The surface in question is a shallow, mostly greasy patch where two helices of the target, one at each end of its chain, lie near each other, with a short loop leading into the second. Charged residues fringe the patch. The target is a bacterial HTH arsR-type domain-containing protein; proteins of the ArsR family are typically DNA-binding transcriptional repressors. The binder is a minibinder of 87 residues that lays two helices over this patch.

Every structure and every binding outcome described here is computed; none has been measured.

Target sequence: MRLGPLLQAFGDPLRQHIVRRLAADGEAGCGDIDLPVTRATGSYHFRVLRQAGWTHTRRIGRERYISLRREDLETRFPGLLTALLKAADEDAA

Starting binder sequence: NKLKALIALIIILFELFADLMKRLKKKEEKDEDEKEDLKVAFKFLKKYKKRFKKVAKKKKGAKKKAKKFLKKFDKAEKEYDEFEKDN

In silico complex, binder last:
Amino acid sequence: MRLGPLLQAFGDPLRQHIVRRLAADGEAGCGDIDLPVTRATGSYHFRVLRQAGWTHTRRIGRERYISLRREDLETRFPGLLTALLKAADEDAA
Amino acid sequence: NKLKALIALIIILFELFADLMKRLKKKEEKDEDEKEDLKVAFKFLKKYKKRFKKVAKKKKGAKKKAKKFLKKFDKAEKEYDEFEKDN
Repeated sequence: MRLGPLLQAFGDPLRQHIVRRLAADGEAGCGDIDLPVTRATGSYHFRVLRQAGWTHTRRIGRERYISLRREDLETRFPGLLTALLKAADEDAA
Repeated sequence: NKLKALIALIIILFELFADLMKRLKKKEEKDEDEKEDLKVAFKFLKKYKKRFKKVAKKKKGAKKKAKKFLKKFDKAEKEYDEFEKDN
């Protein structure tokens, strides 16, 4: 988990929305995260977040569940998640 | 409010930048991944410096605190320039 990839992955408004949703509501099925894009584009964004270290994906049968690596993020980068989401909320308002 | 959120993010970025700089200066053999992370952290600090200057100019009474905060940016910029020159 490295700072550079985390910051670069968070630069996209869709990925900001995904992170915000997971931070607010916890683990979600991939299909339960409402995104205004194709399924292929949604999968791409989930992959980018996973590869950057933002999320963990748990596979149970055909289902995929995504959650924030919240404990790891707070251990490595205390306060970063909260600060990034707060800044993103101010831009969206 | 927008200024407070921006300051909070900038403070965390400064702390991460300083930590990366300290780790890189300790090592004889520089980690290329850590060097790239330092570069990205500095890029974000410069971006938010520009944004901070815009927001702070619009807020009367924040001038003195803004000037003190901008000095920290200048120090970080000098440290990064020196590191990049030597590495």

How does the starting design hold on? Its first helix sets Leu9, Ile12 and Leu16 against the target's Leu3, Phe77, Gly79, Leu80, Ala83 and Leu84, while Lys2 and Ala5 lie near the target's Glu90. Its second helix places Asp33 and Asp37 at the target's Arg2, Val40 on Gly4, Phe44 on Leu7, and Arg51 in a salt bridge with Asp91. Which of these matter, and what could replace them?

## Glutamate at 37

Asp37, on the binder's second helix, forms a salt bridge with the target's Arg2. Does p.Asp37Glu, which keeps the charge but lengthens the side chain, serve as well? The calculation says no: this is a far poorer predicted binder, and the starting design remains the best design so far. The model no longer places the binder with confidence. Since the charge is unchanged, the extra length is the likely problem.

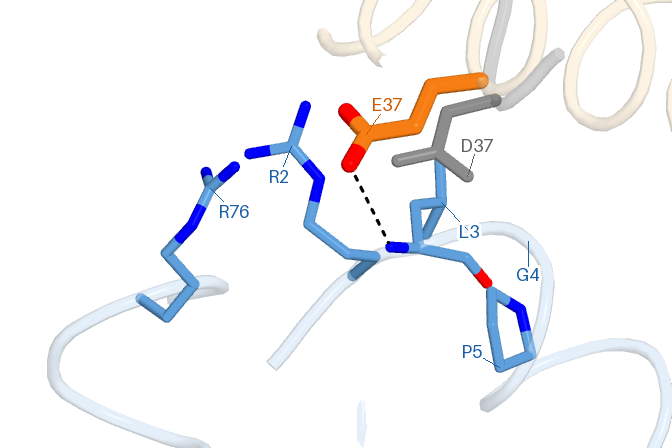
Close-up of p.Asp37Glu, with the old side chain gray, the new one orange and the target's Arg2, Leu3, Gly4, Pro5 and Arg76 blue. In every panel, a dashed line is a polar contact in that particular model; the discussion ignores those that don't recur across predictions.

## Positions 1, 16 and 37

What if three places change together? p.Asn1Gly alters a loop residue that only grazes the target's Glu90, p.Leu16Thr alters a side chain resting on the target's Leu3 and Phe77, and p.Asp37Ile removes the acid facing Arg2. The modelled interface deteriorates badly, and none of the three is kept. No reliable placement emerges. Losing a greasy contact and a charge pair could both contribute, but the trial cannot divide the blame.

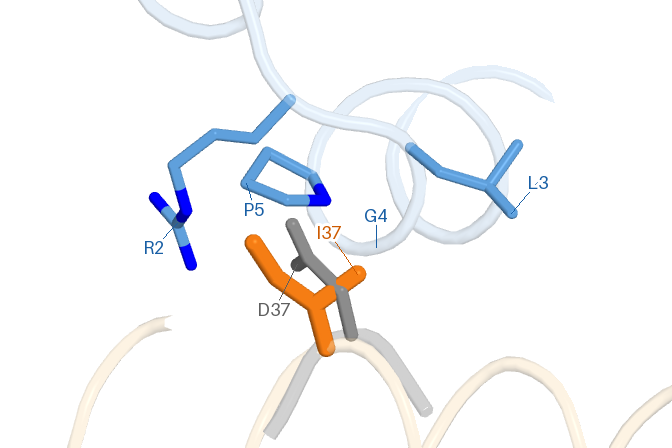
Close-up of p.Asp37Ile, laid onto the earlier design's pose, with the target's Arg2, Leu3, Gly4 and Pro5.

## Positions 9, 13 and 51

Can the binder take p.Leu9Phe, p.Leu13Gln and p.Arg51Gln at once? Leu9 covers the target's Ala83 and Leu84, Leu13 has no steady contact with the target, and Arg51 pairs with the target's Asp91. A large predicted loss follows, so the starting design stands. The binder's position becomes uncertain. Glutamine carries no charge to pair with Asp91, which may be part of the reason, though the three changes are not separated here.

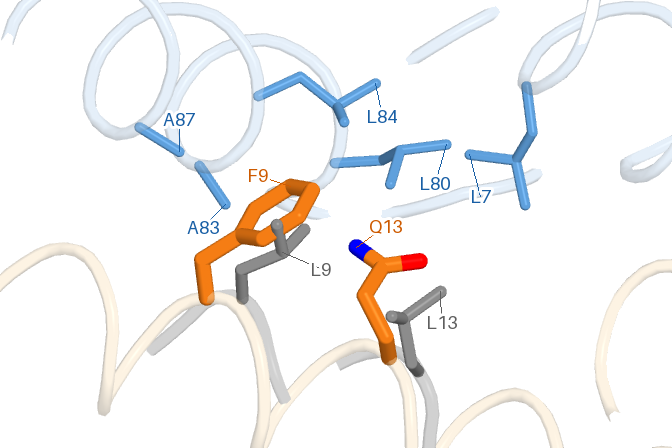
Close-up of p.Leu9Phe and p.Leu13Gln, laid onto the earlier design's pose, with the target's Leu7, Leu80, Ala83, Leu84 and Ala87.

## Positions 12, 33 and 44

Next come p.Ile12His, p.Asp33Phe and p.Phe44Pro. Ile12 lies on the target's Gly79 and Leu80, Asp33 sits against Arg2, and Phe44 covers Leu7. How does the design fare? It is strongly disfavored by the calculation and is set aside, with no dependable arrangement of the two chains. Proline is a poor fit inside a helix, so p.Phe44Pro may disturb more than its own contact; the other two changes could also hurt.

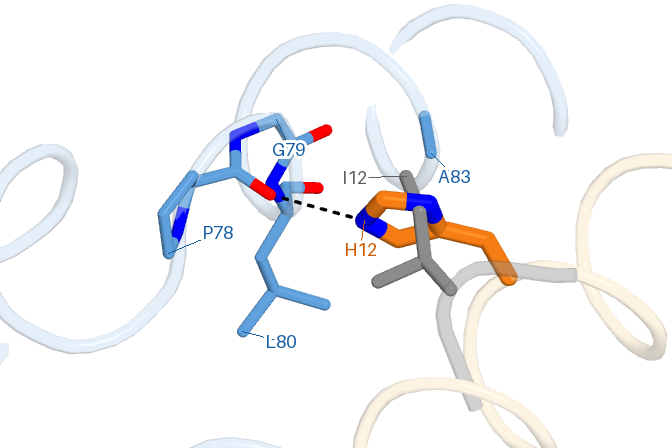
Close-up of p.Ile12His, with the target's Pro78, Gly79, Leu80 and Ala83.

## Tryptophan at 13

Leu13 faces the target without holding any steady contact. Would a larger side chain, p.Leu13Trp, find one? It is expected to reduce affinity greatly, and leucine stays. The model gives no trustworthy contacts for the tryptophan. Its bulk is the probable difficulty: a residue that touches little may still have little room around it.

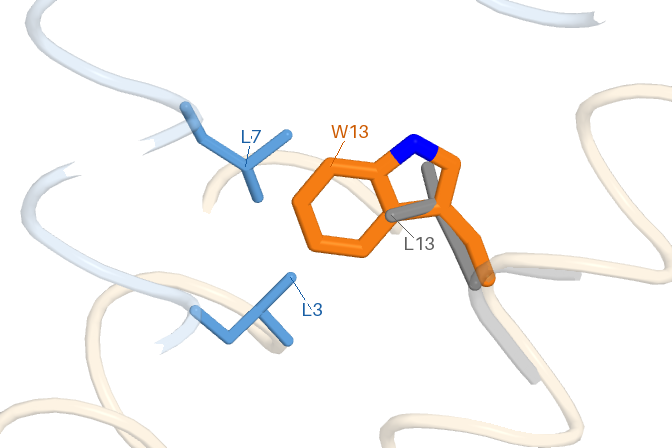
Close-up of p.Leu13Trp, laid onto the earlier design's pose, with the target's Leu3 and Leu7.

## Glycine at 44

How much rests on Phe44, the second-helix ring that covers the target's Leu7? p.Phe44Gly takes the side chain away and changes nothing else. The result is a far poorer predicted binder, so the phenylalanine is retained. Confidence in the docked arrangement disappears. Glycine offers no greasy surface to Leu7, and it also loosens helices; either effect could account for the loss.

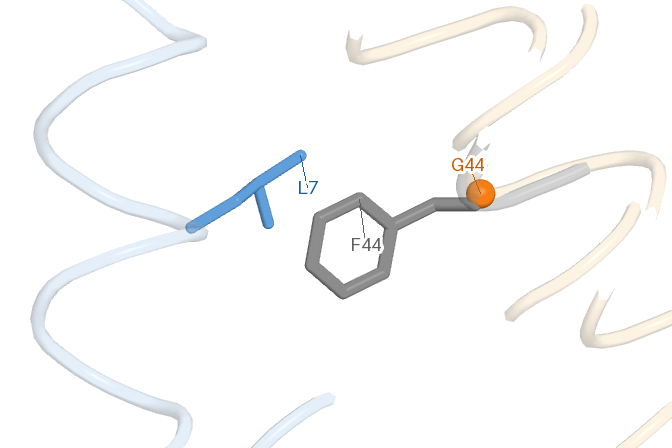
Close-up of p.Phe44Gly, laid onto the earlier design's pose, with the target's Leu7.

## Tyrosine at 41

Ala41 makes only slight contact with the target's Leu3. Is there space for p.Ala41Tyr to do more? The calculation predicts a large loss, and alanine remains in the best design so far. Where the binder would sit is no longer clear. A tyrosine is much larger than an alanine, so crowding between the helix and the target is a reasonable inference.

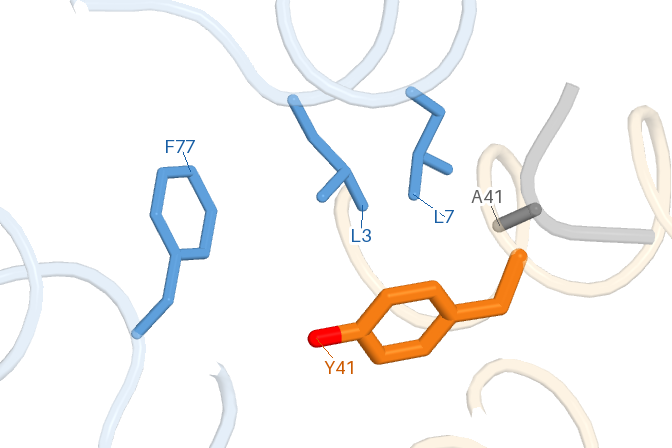
Close-up of p.Ala41Tyr, with the target's Leu3, Leu7 and Phe77.

## Valine at 16

Leu16 lies against the target's Leu3 and Phe77. If the side chain stays greasy but becomes smaller, as in p.Leu16Val, is that enough? Not quite: the modelled interface deteriorates, plainly though less drastically than in the designs above, and the change is dropped. Its contacts cannot be read with confidence. Valine probably fills less of the space beside Leu3 and Phe77.

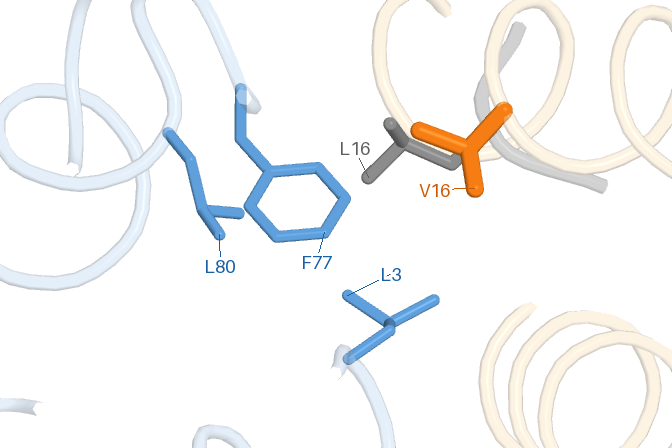
Close-up of p.Leu16Val, with the target's Leu3, Phe77 and Leu80.

## Phenylalanine at 9

Leu9 rests on the target's Ala83 and Leu84. What does p.Leu9Phe do when it comes alone? The prediction is practically unchanged, and leucine is kept. The new ring still meets Leu84 but reaches the target's Phe10 instead of Ala83, while Asp37 now also lies on Gly4 and Val40 on Gln8. One greasy side chain seems to stand in for another, with contacts exchanged rather than clearly improved.

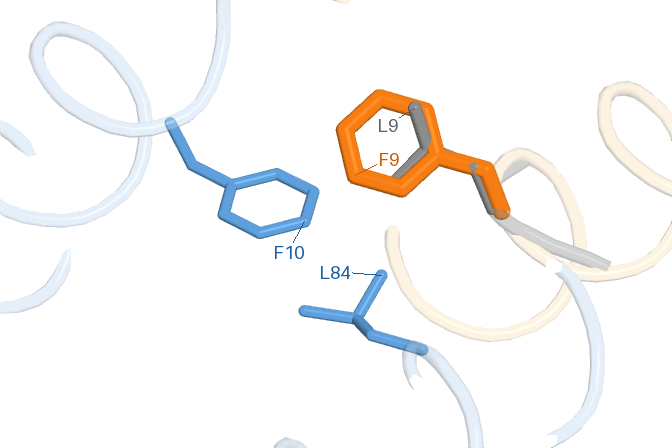
Close-up of p.Leu9Phe, with the old binder laid onto the new pose and the target's Phe10 and Leu84.

## Positions 1, 2 and 13

Consider p.Asn1Tyr, p.Lys2His and p.Leu13His together. Asn1 brushes the target's Glu90, Lys2 lies against that same residue, and Leu13 still lacks a steady partner. Can this end of the binder absorb all three? The combination is a much poorer predicted binder and is not carried forward. The modelled placement is unreliable. Histidine is more polar than leucine and may suit position 13 badly, but the cause is not isolated.

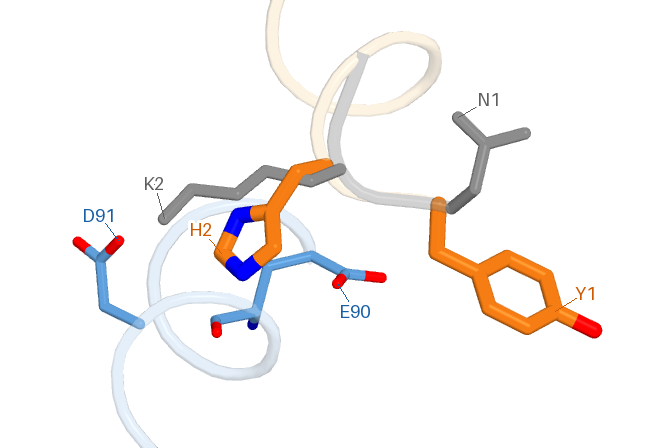
Close-up of p.Lys2His and p.Asn1Tyr, laid onto the earlier design's pose, with the target's Glu90 and Asp91.

## Positions 1, 33 and 44

Now p.Asn1Arg puts a positive charge near the target's Glu90, p.Asp33Gln removes a negative one beside Arg2, and p.Phe44Leu swaps a ring for a smaller greasy side chain over Leu7. Do these balance out? A large predicted loss says they do not, and the starting design is still ahead. No firm interface is found. Glutamine cannot match aspartate's charge attraction to Arg2, one possible reason among three changes.

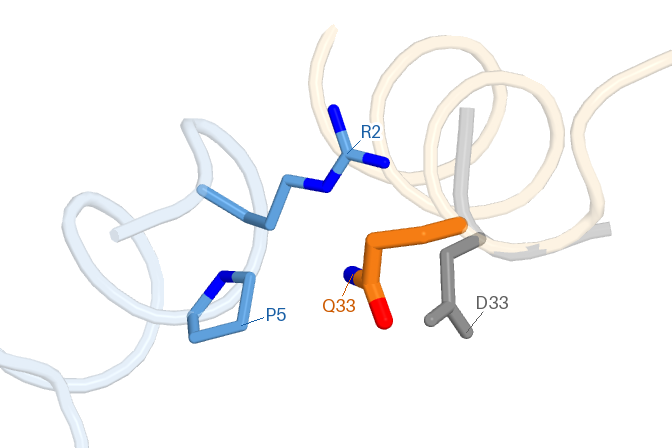
Close-up of p.Asp33Gln, with the target's Arg2 and Pro5.

## Positions 2, 5 and 37

What of p.Lys2Ile, p.Ala5Gly and p.Asp37Glu? Lys2 lies on the target's Glu90, Ala5 on Lys86 and Glu90, and Asp37 is paired with Arg2. This design is heavily disfavored by the calculation, and all three changes are discarded. The binder has no settled position in the model. p.Asp37Glu alone already brought a large loss, so it may suffice here; the other two remain unjudged.

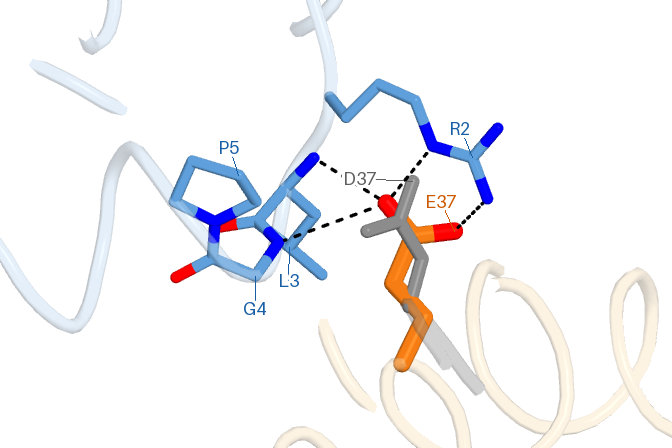
Close-up of p.Asp37Glu, with the target's Arg2, Leu3, Gly4 and Pro5.

## Positions 33, 37 and 51

Suppose both acids near the target's Arg2 go, through p.Asp33Ser and p.Asp37Ile, while p.Arg51Lys keeps a positive charge opposite Asp91. Does the interface survive? It is expected to lose a great deal of affinity, and the starting residues stay. The calculation cannot fix the binder in place. With two negative charges gone, Arg2 probably lacks a partner, although the lysine's share is unknown.

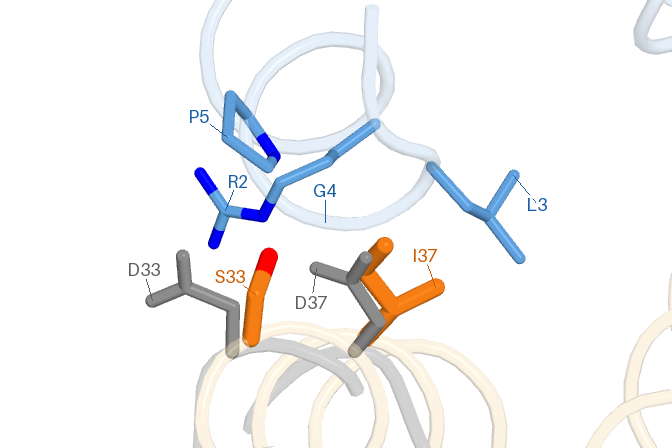
Close-up of p.Asp37Ile and p.Asp33Ser, laid onto the earlier design's pose, with the target's Arg2, Leu3, Gly4 and Pro5.

## Positions 37, 44 and 51

Would small polar side chains do along the second helix? p.Asp37Ser replaces Arg2's salt-bridge partner, p.Phe44Ser replaces the ring on Leu7, and p.Arg51Lys again alters the partner of Asp91. The modelled interface deteriorates severely, leaving the starting design in front. Its contacts cannot be trusted. Serine has neither aspartate's charge nor phenylalanine's greasy bulk, so both swaps are plausible culprits.

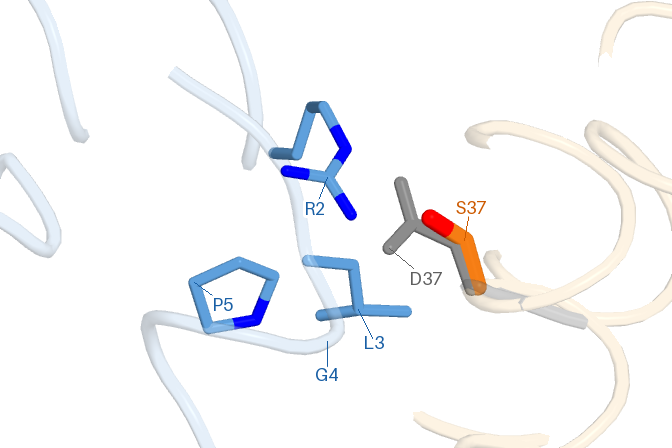
Close-up of p.Asp37Ser, laid onto the earlier design's pose, with the target's Arg2, Leu3, Gly4 and Pro5.

## Serine at 1

Asn1 sits in the loop before the first helix and just brushes the target's Glu90. Can p.Asn1Ser, a small change at the edge, matter? Here the calculation predicts a large gain, and serine is carried forward in the new best design so far. Yet Ser1 touches Glu90 no more than asparagine did. The additions lie elsewhere: Leu13 meets Leu7, Leu16 meets Leu80, and the backbone of Asp33 hydrogen-bonds to Arg2. The contacts do not explain how serine brings this about.

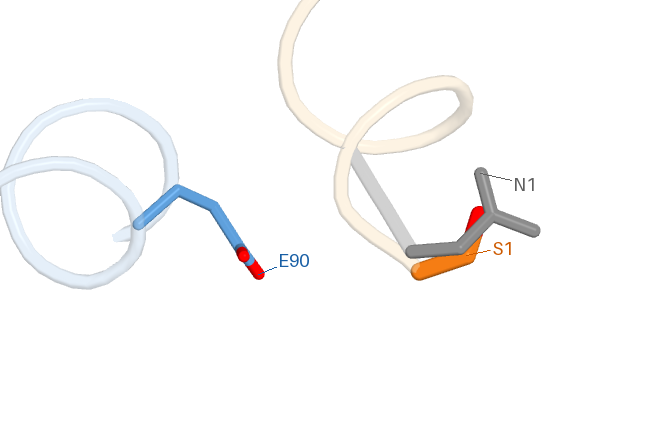
Close-up of p.Asn1Ser, with the target's Glu90.

## Positions 8, 36 and 44

With Ser1 in place, what do p.Ala8Glu, p.Glu36Phe and p.Phe44Trp do together? Ala8 has no steady contact, Glu36 lightly meets the target's Arg2 and Gln8, and Phe44 covers Leu7, Gln8 and Gly11. The set is a better predicted binder, and all three join Ser1 in the best design so far. Glu8 forms a salt bridge with Lys86, Phe36 rests on Gly4 and Pro5, and Trp44 spans Leu7, Phe10 and Leu84. Tyr48 gains Ala87, while Leu16 loses Leu80, Val40 loses Gln8 and Asp37 no longer lies against Arg2. Opposite charge and larger greasy surfaces probably help, but credit belongs to the set.

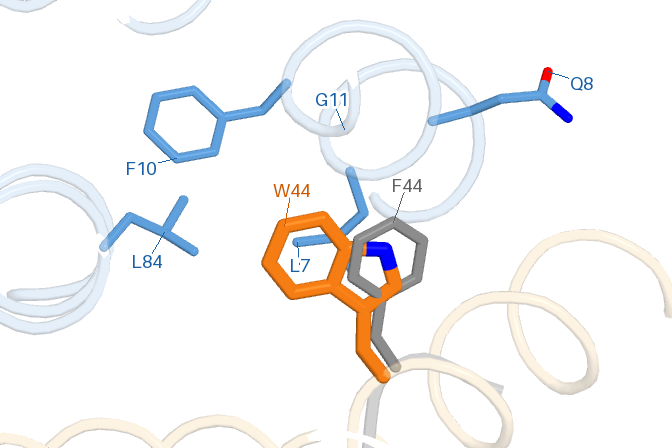
Close-up of p.Phe44Trp, with the target's Leu7, Gln8, Phe10, Gly11 and Leu84.

## Positions 9, 13 and 16

Can the greasy face of the first helix be repacked with p.Leu9Val, p.Leu13Phe and p.Leu16Phe? Leu9 covers the target's Ala83, Leu84 and Ala87, Leu13 meets Leu7, and Leu16 lies on Leu3 and Phe77. The outcome is a plain predicted loss, so the leucines stay. Val9 keeps only Ala83. Phe13 adds Leu80 and Leu84, Phe16 adds Leu80, and Asp37 regains Arg2, but Ile12 loses Leu80. More contacts for the rings do not bring a better prediction; poorer overall packing is possible, though the contacts do not settle it.

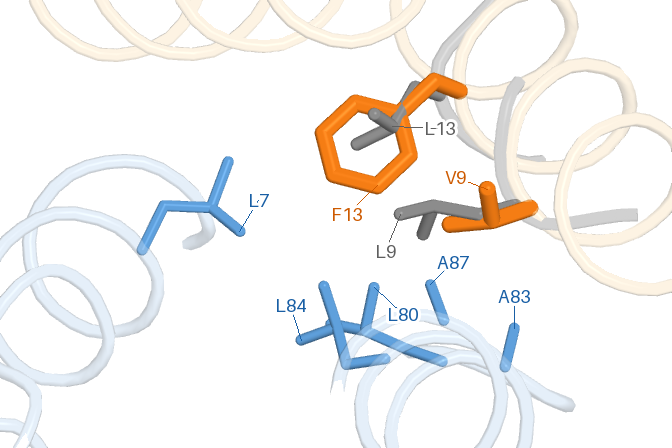
Close-up of p.Leu9Val and p.Leu13Phe, with the target's Leu7, Leu80, Ala83, Leu84 and Ala87.

## Positions 8, 33 and 36

What follows if p.Glu8Lys reverses a charge, p.Asp33Tyr replaces an acid with a ring, and p.Phe36Ile trades a ring for a smaller greasy side chain? Glu8 pairs with the target's Lys86, Asp33 holds Arg2 through a salt bridge and a backbone hydrogen bond, and Phe36 covers Gly4 and Pro5. The calculation strongly disfavors the result, and none is adopted. The binder shifts: Tyr33 now lies on the target's Ala40 and Tyr44, Lys8 and Ile36 hold nothing steady, Asp37 leaves Gly4, and Trp44 leaves Phe10. Lys8 would repel Lys86, a likely contributor, but not a separable one.

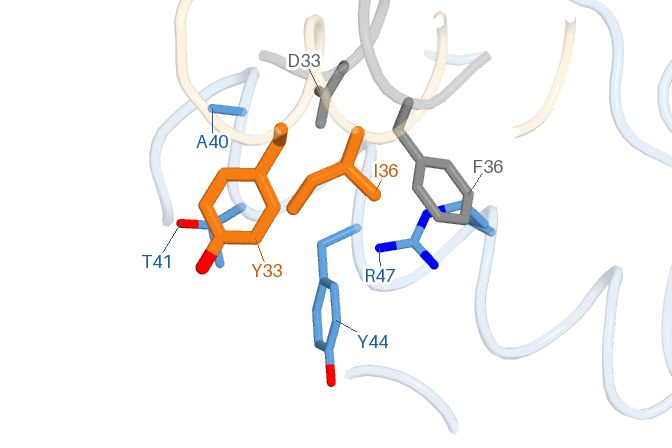
Close-up of p.Phe36Ile and p.Asp33Tyr, with the old binder laid onto the new pose and the target's Ala40, Thr41, Tyr44 and Arg47.

## What the target asks for

The best design overall is the starting binder with p.Asn1Ser, p.Ala8Glu, p.Glu36Phe and p.Phe44Trp. It is a far better predicted binder than the start, and its modelled interface is confident.

Final binder sequence: SKLKALIELIIILFELFADLMKRLKKKEEKDEDEKFDLKVAFKWLKKYKKRFKKVAKKKKGAKKKAKKFLKKFDKAEKEYDEFEKDN

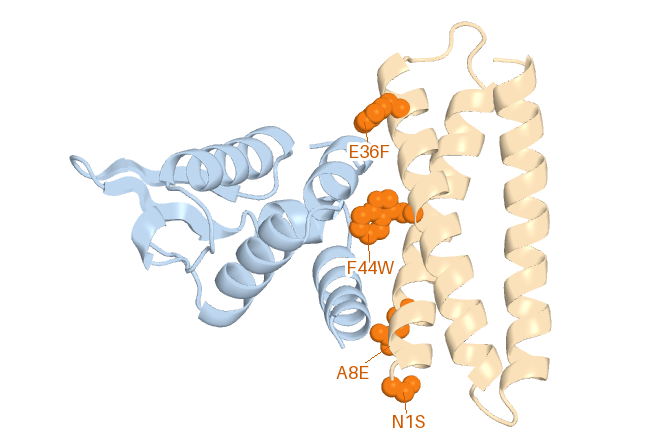
The whole final complex, with the target pale blue, the binder pale orange and the side chains that differ from the start as orange spheres.

So what does this target want? At its Arg2, the predictions favor aspartate at binder positions 33 and 37. At 37 even glutamate alone is costly, so charge by itself is not enough. Every replacement tried at 33 fails, but always in company.

Over the target's Leu7, Phe10 and Leu84, they favor a large aromatic side chain at 44. Glycine there is clearly poor; tryptophan appears in a winning set, without proof that it is the cause. Phenylalanine at 36, over Gly4 and Pro5, carries the same doubt.

Along the first helix, greasy side chains of the right size suit the target's Leu3, Phe77, Leu80, Ala83 and Leu84. Leucine is preferred to valine at 16, while position 9 accepts leucine or phenylalanine about equally. Avoid tryptophan at 13 and tyrosine at 41, where extra bulk is predicted to cost dearly.

Around the rim, the model pairs Glu8 with the target's Lys86 and Arg51 with its Asp91. Matching opposite charges there is sensible, though neither pair is tested alone. Serine at 1 is favored for reasons the contacts leave open.